What does a nanobody need to bind this lipocalin-like protein well?

The target is a lipocalin-like protein from Christiangramia, and the sequence shown may be just one domain of it. The binder is a nanobody. Both are numbered straight along the chain shown, not by an antibody numbering scheme.

Target sequence: MKYLKITVLLLLITNITYAQDYQTKDELAKQIIGSWHLENSAEDRLTFFKDGTLERSDETGSMSSDKYEITKDCDGEKLSNKDFFLKIIDENGISSCAYIEGINYDENGTFSLMTKNQGKIIVYKKDQKSVK

Starting nanobody: QVQLQESGGGVVGPGGSLRLACAFSGRTDTIYMVAWFRQTPGEERDFVAAIRIRRGRKSYGDFVEGRFTITRDNAKNTVNLQMNFLKPEDTADYYCAAIVSGSNGSFKNYWGQGTQVTVSS

The starting design lays all three of its binding loops, plus some framework, across strands and loops of the target. From CDR1, Tyr32 hydrogen-bonds to target Glu101 and packs on Glu101 and Ile121. From CDR2, Arg52 forms a salt bridge with Glu101, Arg57 reaches Asp83, and Ser59 hydrogen-bonds to Asp83. From CDR3, Ile99 and Phe107 cover a greasy strand at target Ile121 and Val123. Framework residues Phe37, Glu44, Arg45 and Phe47 rest near target Tyr99, Met114, Asn117 and Gly119. Structures and outcomes here are all computed from modelled interfaces; nothing has been measured, so real binding is unknown. Each candidate below is compared with the parent sequence, meaning the best design at that point.

1. The first swap is I99L, in CDR3. In the parent sequence, Ile99 packs on target Ile121. The I99L variant looks like a far worse binder than the parent sequence, by prediction, so Ile99 stays. The model doesn't settle on a placement it trusts, so there are no new contacts to read. Leucine is just as greasy and about the same size, so my inference is that the different branching of the side chain matters here.

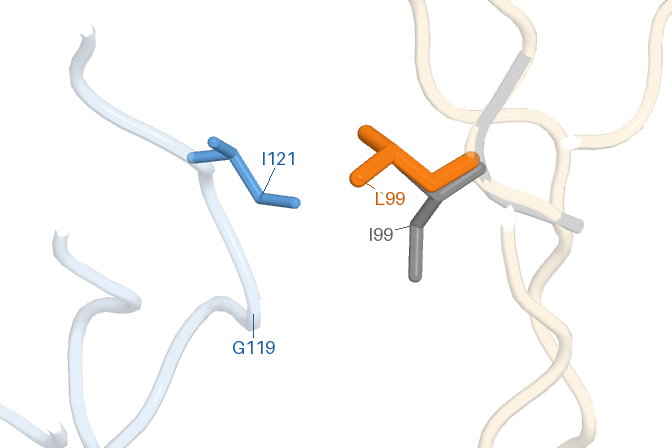
Close-up of I99L with target Gly119 and Ile121; the old side chain is gray, the new one orange and the target's residues blue. The close-ups each come from a single predicted structure, whose polar contacts are dashed; the discussion ignores those that don't recur across predictions.

2. This candidate pairs R55T in CDR2 with N109I in CDR3. Arg55 forms a salt bridge with target Asp21 and packs on target Tyr105, while Asn109 hydrogen-bonds to the backbone of target Gly119. R55T with N109I is worth a look, because it is predicted to impair binding badly. The parent sequence is unchanged. Again the pose can't be trusted. Threonine has no charge to pair with Asp21 and isoleucine can't hydrogen-bond through its side chain, so either loss could contribute; the pair doesn't say which matters.

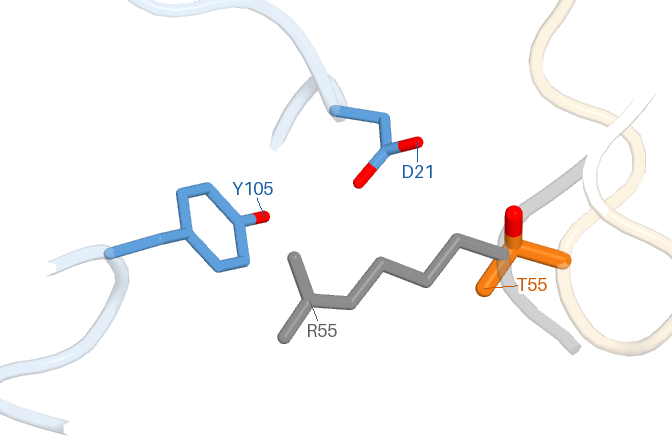
Close-up of R55T with target Asp21 and Tyr105.

3. Next is R57G, alone, in CDR2. Arg57 is busy: it packs on target Asp21 and Tyr22, forms a salt bridge with Asp83, and hydrogen-bonds to the backbone of Glu101. The R57G variant is thought to leave this binder far less able to bind the target, on the computed ranking, and Arg57 is kept. No dependable pose comes out. Glycine has no side chain, so it can't replace any of those contacts, which probably explains the drop.

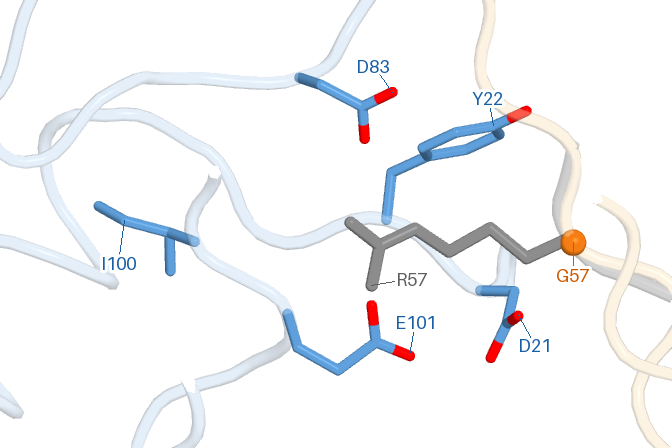
Close-up of R57G with target Asp21, Tyr22, Asp83, Ile100 and Glu101.

4. F107Y changes one aromatic residue for another in CDR3. Phe107 packs on target Ile121 and Val123. The F107Y variant looks like a better binder than the parent sequence, again as a prediction, so Tyr107 is carried forward. Tyr107 packs on the same pair of target residues. Elsewhere, Asp62 loses its hydrogen bond to the backbone of target Lys78, and Ile99 loosens its packing on Ile121. The listed contacts therefore don't explain the gain; they show only that the ring tolerates an added hydroxyl.

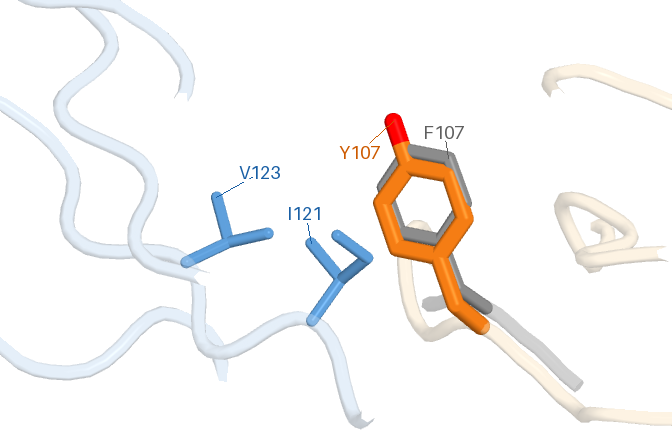
Close-up of F107Y with target Ile121 and Val123.

5. R57D returns to the CDR2 arginine, now in the Tyr107 parent. Arg57 packs on target Tyr22, keeps its salt bridge with Asp83, and hydrogen-bonds to the backbone of Glu101. R57D is worth a look, because it is predicted to impair binding by a wide margin. Arg57 stays put. The modelled pose is unreliable, so the new contacts are unknown. The likely reason is charge: aspartate is negative, and so is the Asp83 that the arginine was pairing with.

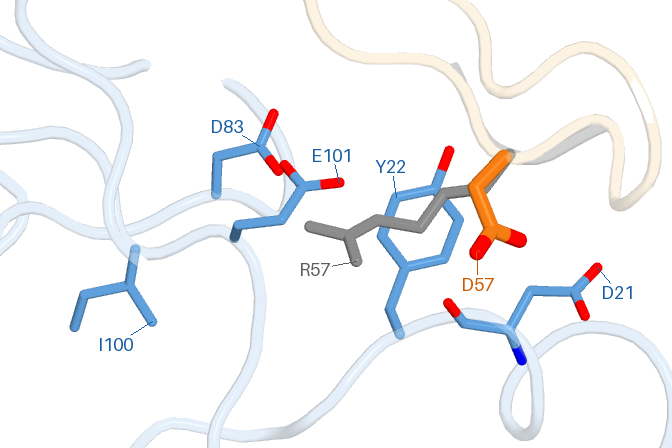
Close-up of R57D with target Asp21, Tyr22, Asp83, Ile100 and Glu101.

6. Here S59E in CDR2 comes with N104D in CDR3. Ser59 hydrogen-bonds to target Asp83; Asn104 has only loose contact with target Glu39 and Asn40. The S59E and N104D variant is thought to leave this binder far less able to bind the target, according to the modelling, and neither swap is kept. The model offers no placement worth reading. Both swaps add negative charge near acidic target residues, so repulsion is a fair guess, though the pair can't be split.

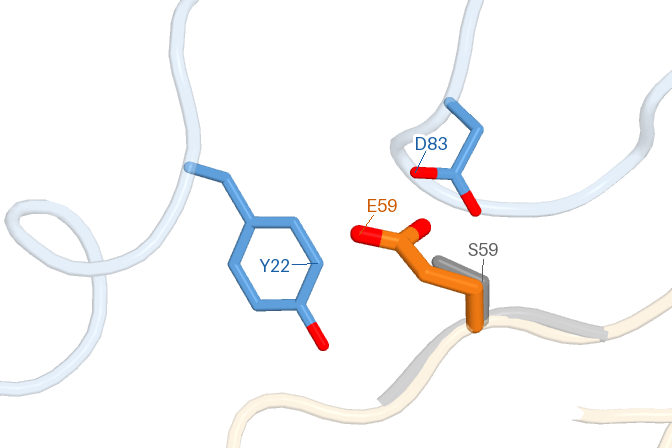
Close-up of S59E with target Tyr22 and Asp83.

7. R52Q in CDR2 and Y107L in CDR3 arrive together. Arg52 forms a salt bridge with target Glu101, and Tyr107 packs on target Ile121 and Val123. The R52Q and Y107L variant looks like a far worse binder than the parent sequence in the predictions, so both residues remain. What replaces the old contacts is unclear, as the pose is not credible. Glutamine is uncharged and can't keep the salt bridge, while leucine gives up the aromatic ring; the blame can't be divided.

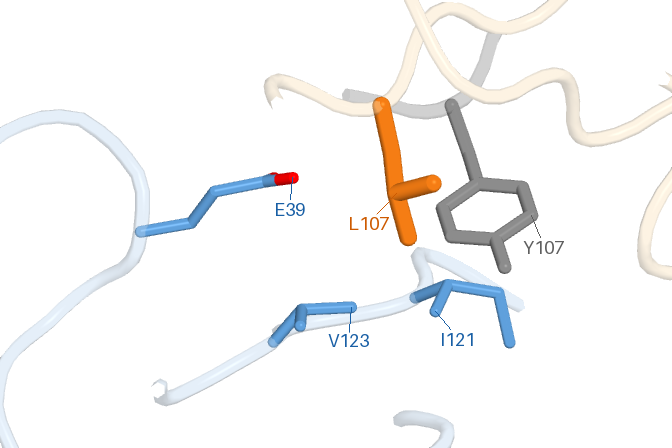
Close-up of Y107L with target Glu39, Ile121 and Val123.

8. This candidate has two CDR3 swaps, I99T and G105Y. In this parent, Ile99 only grazes target Gly119 and Ile121, and Gly105 lightly touches target Glu39 and Val123. I99T with G105Y is worth a look, because it is predicted to impair binding severely. The parent sequence carries on as before. No firm pose is available. Threonine is more polar than isoleucine and tyrosine is far bulkier than glycine, so either could upset the fit, and this result can't separate them.

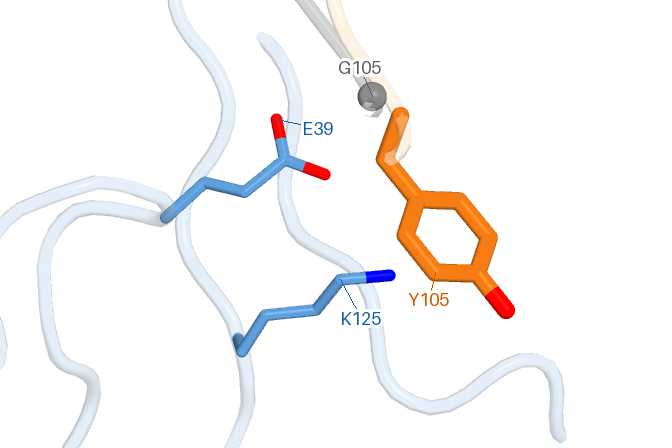
Close-up of G105Y with target Glu39 and Lys125.

9. Y32D in CDR1 is combined with S59Y in CDR2. Tyr32 hydrogen-bonds to target Glu101 and packs on it, and Ser59 hydrogen-bonds to target Asp83. The Y32D and S59Y variant is thought to leave this binder far less able to bind the target, as computed, so Tyr32 and Ser59 stay. The new side chains can't be placed with any confidence. Aspartate at 32 would put a negative charge near Glu101, which is a plausible problem, but the larger residue at 59 may share responsibility.

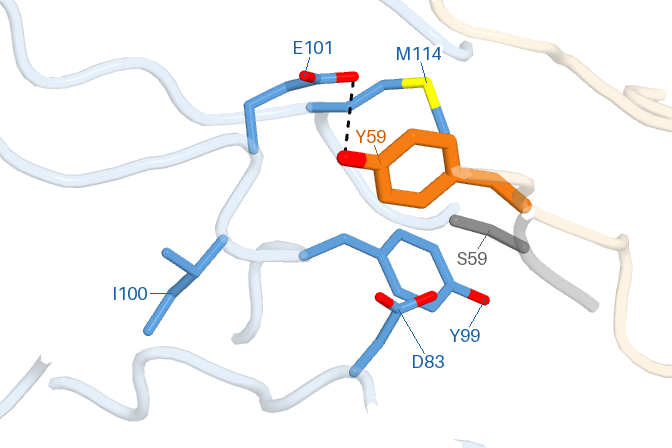
Close-up of S59Y with target Asp83, Tyr99, Ile100, Glu101 and Met114.

10. G105S tests CDR3 position 105 alone. Gly105 makes only slight contact with target Glu39 and Val123. The G105S variant looks like neither a better nor a worse binder than the parent sequence, by prediction, and glycine is retained. Ser105 now packs on target Val123, and Arg55 regains its packing and salt bridge with target Asp21. Those extra contacts bring no predicted benefit, and the contact picture doesn't say why. A small side chain at least seems tolerated.

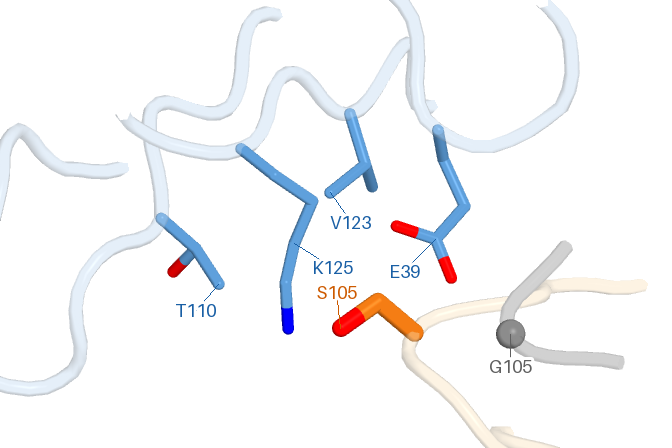
Close-up of G105S with target Glu39, Thr110, Val123 and Lys125.

11. R55T comes back, this time with N104D. Arg55 packs on target Tyr105, and Asn104 sits loosely by target Glu39 and Asn40. R55T with N104D is worth a look, because it is predicted to impair binding heavily; neither swap is adopted. Thr55 packs on target Asp21, and the backbone of Asp104 hydrogen-bonds to target Lys125. But the whole pose shifts: Glu44 and Arg45 lose target Asn117, and Phe47 trades Tyr99 for Gln118 and Gly119. The lost framework contacts may explain the drop, without showing which swap causes it.

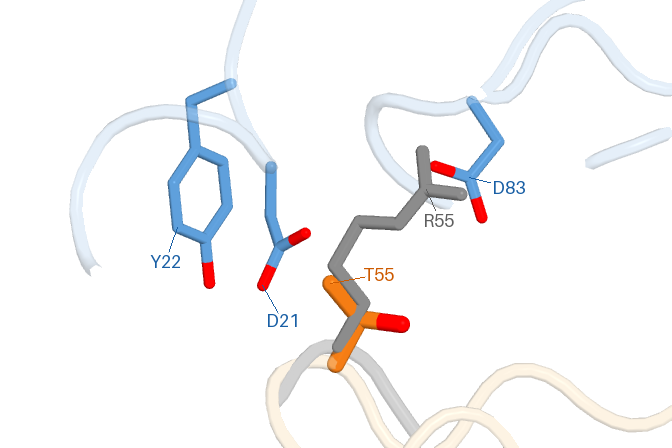
Close-up of R55T with target Asp21, Tyr22 and Asp83.

12. R54K and R55N are neighbors in CDR2. Arg54 has no steady target contact, while Arg55 packs on target Tyr105. The R54K and R55N variant is thought to leave this binder better able to bind the target, as a prediction, so both swaps join the parent sequence. Lys54 still has no steady contact and Asn55 only brushes target Gln20. Elsewhere, Tyr32 and Ile99 now pack on target Ile121. That greasy contact may help, but which swap brings it about is not isolated.

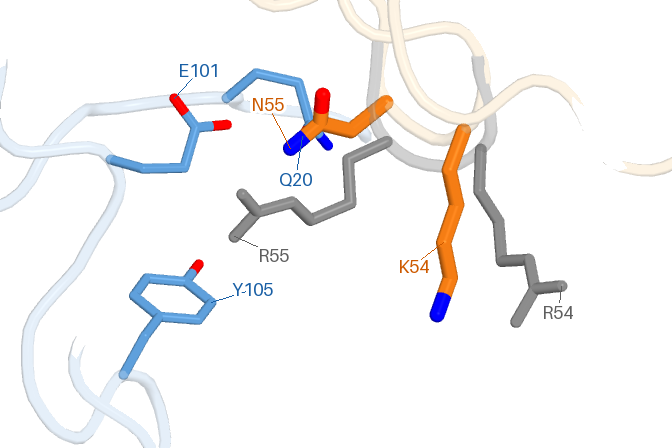
Close-up of R55N and R54K with target Gln20, Glu101 and Tyr105.

13. R57Q in CDR2 is paired with N109Y in CDR3. Arg57 packs on target Tyr22 and hydrogen-bonds to the backbone of Glu101; Asn109 hydrogen-bonds to the backbone of target Gln118 and Gly119. The R57Q and N109Y variant looks like a far worse binder than the parent sequence in the modelling, so the parent holds. The binder adopts a different pose. Gln57 hydrogen-bonds to target Asn81 and packs on Asn81 and Asp83, while Tyr109 only skims Gly119 and Ile121. Glutamine lacks arginine's charge, a possible factor, but the pair leaves the cause open.

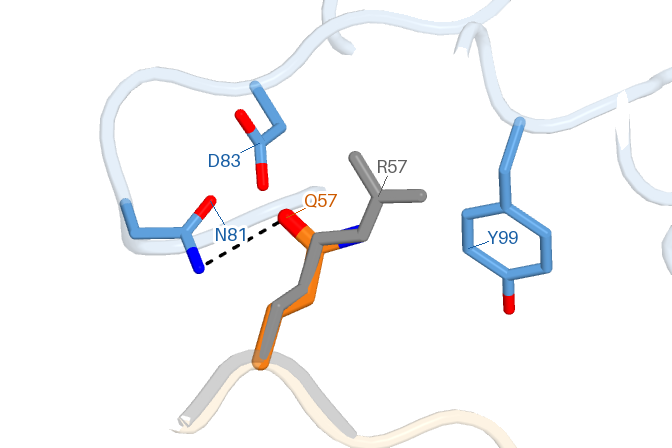
Close-up of R57Q with target Asn81, Asp83 and Tyr99.

14. V34I is a single swap in CDR1. Val34 has no steady contact with the target. V34I is worth a look, because it isn't predicted to move binding to the target. Val34 is retained. Ile34 has no steady contact either. Exchanging one greasy residue for a slightly larger one away from the interface plausibly changes little.

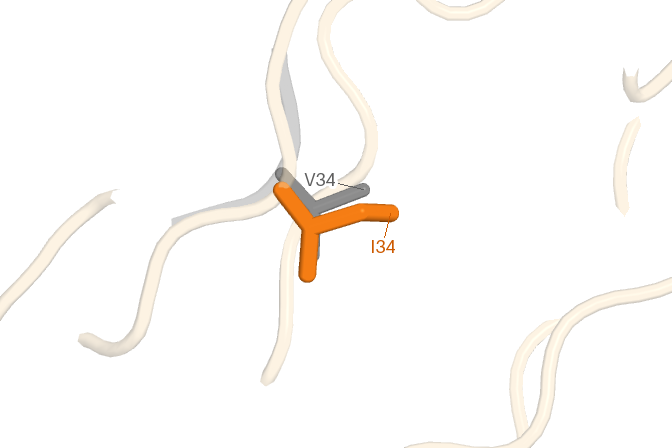
Close-up of V34I, where no target residue is close enough to be drawn.

15. N55S in CDR2 goes with Y107K in CDR3. Asn55 barely meets target Gln20, whereas Tyr107 packs on target Ile121 and Val123. The N55S and Y107K variant is thought to leave this binder far less able to bind the target, in the computed comparison, and both parent residues stay. There is no trustworthy pose. Lysine puts a charge where an aromatic ring met greasy residues, which is a likely source of trouble, although N55S isn't ruled out.

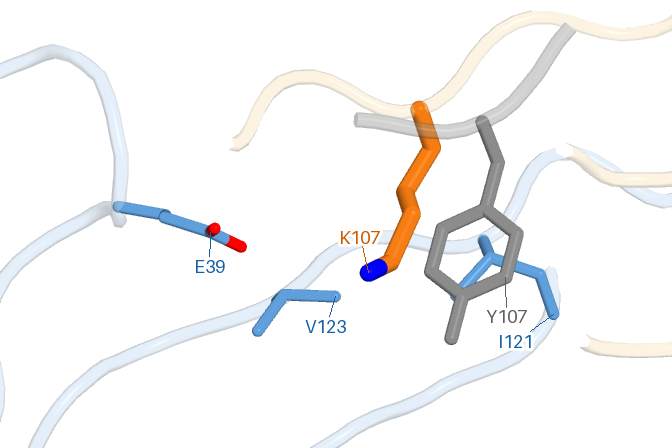
Close-up of Y107K with target Glu39, Ile121 and Val123.

16. Y32N is tested alone in CDR1. Tyr32 hydrogen-bonds to target Glu101 and packs on Glu101 and Ile121. The Y32N variant looks like a far worse binder than the parent sequence, as predicted, so Tyr32 remains. The model can't place the variant reliably. Asparagine is polar but smaller and has no ring, so the loss of aromatic packing is the probable reason.

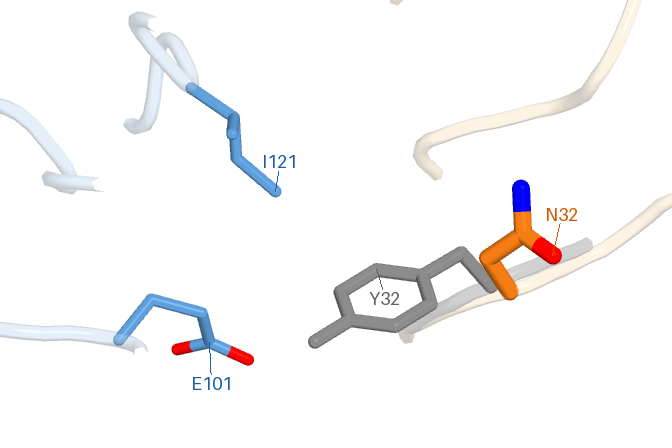
Close-up of Y32N with target Glu101 and Ile121.

17. S59N in CDR2 is joined by N104S in CDR3. Ser59 hydrogen-bonds to target Asp83, and Asn104 touches target Glu39 only lightly. S59N with N104S is worth a look, because it is predicted to impair binding strongly. Neither is taken up. The pose is too uncertain to interpret. Asparagine can still hydrogen-bond, so lost polarity is a poor explanation; its larger size might matter, but N104S is also in play.

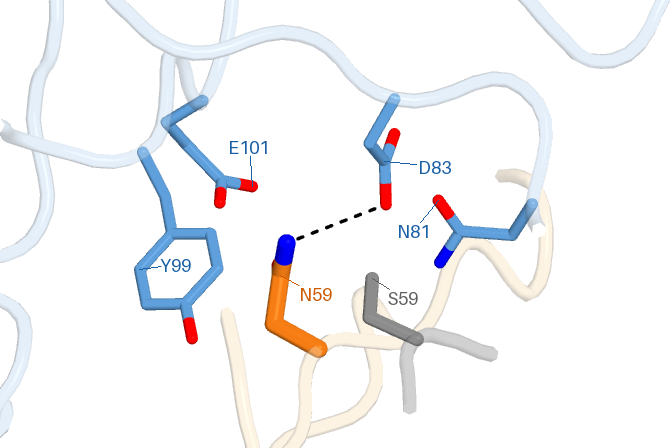
Close-up of S59N with target Asn81, Asp83, Tyr99 and Glu101.

18. S59N appears again, now with N109G in CDR3. Ser59 hydrogen-bonds to target Asp83, and Asn109 hydrogen-bonds to the backbone of target Gln118 and Gly119. The S59N and N109G variant is thought to leave this binder far less able to bind the target, by prediction, and the parent sequence stands. No usable pose emerges. Glycine has no side chain to make Asn109's hydrogen bonds, a reasonable partial explanation, but S59N can't be cleared.

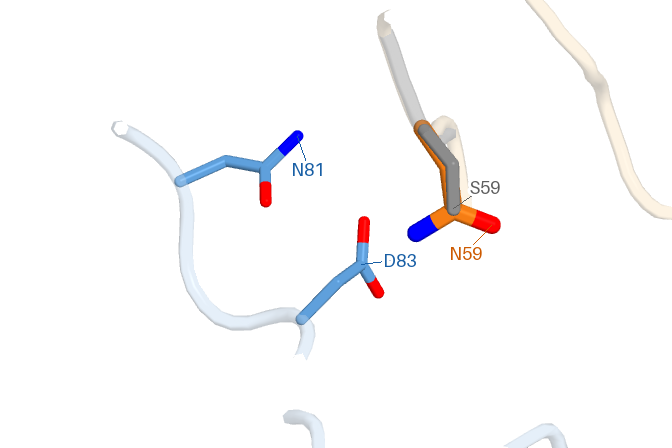
Close-up of S59N with target Asn81 and Asp83.

The overall best is the parent sequence left standing, which differs from the start by F107Y, R54K and R55N. It is predicted to be far better than the starting design, with moderate confidence in its modelled interface.

Best design: QVQLQESGGGVVGPGGSLRLACAFSGRTDTIYMVAWFRQTPGEERDFVAAIRIKNGRKSYGDFVEGRFTITRDNAKNTVNLQMNFLKPEDTADYYCAAIVSGSNGSYKNYWGQGTQVTVSS

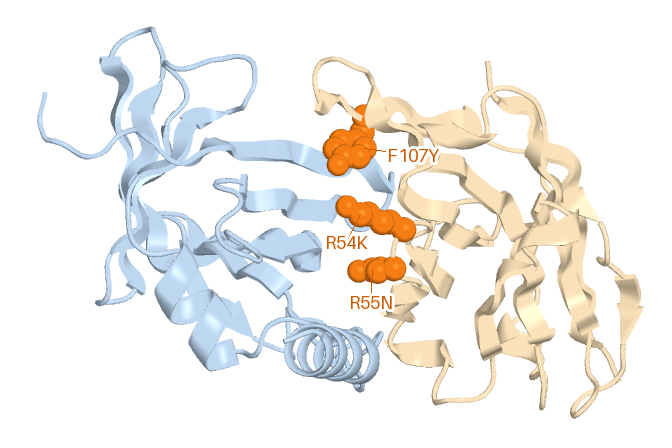
The whole final complex, with the target pale blue, the binder pale orange, and the side chains that differ from the start shown as orange spheres.

So what does this target want from a binder? The predictions favor three things. First, an aromatic residue at binder position 32, beside target Glu101 and Ile121: asparagine alone does far worse there. Second, a long, positive arginine at 57, near target Tyr22, Asp83 and Glu101: glycine and aspartate each fail alone, and glutamine fails in a pair. Third, a greasy CDR3 surface against Ile121 and Val123. Isoleucine at 99 is favored, since even leucine fails alone, and at 107 an aromatic ring is favored, with tyrosine ahead of phenylalanine. Leucine and lysine at 107 do badly, but only in pairs.

Other positions deserve care with less certainty. Arg52 matches the negative charge of target Glu101, Ser59 meets Asp83, and Asn109 holds the target backbone at Gln118 and Gly119. Every candidate that changes one of them is predicted to be far worse, yet always with a second swap. Keep a positive residue at 52, a small polar one at 59 and asparagine at 109 until single swaps say otherwise.

There is freedom too. Position 34 accepts valine or isoleucine, and 105 accepts glycine or serine, while tyrosine at 105 appears only in a failing pair. Lysine at 54 with asparagine at 55 is favored as a pair, so arginine at 55 isn't essential; threonine there fails twice, each time with a partner. The framework contacts at 37, 44, 45 and 47 are never tested directly. Above all, avoid adding negative charge near target Asp83 and Glu101, and avoid trading away the aromatic and greasy residues that face Ile121.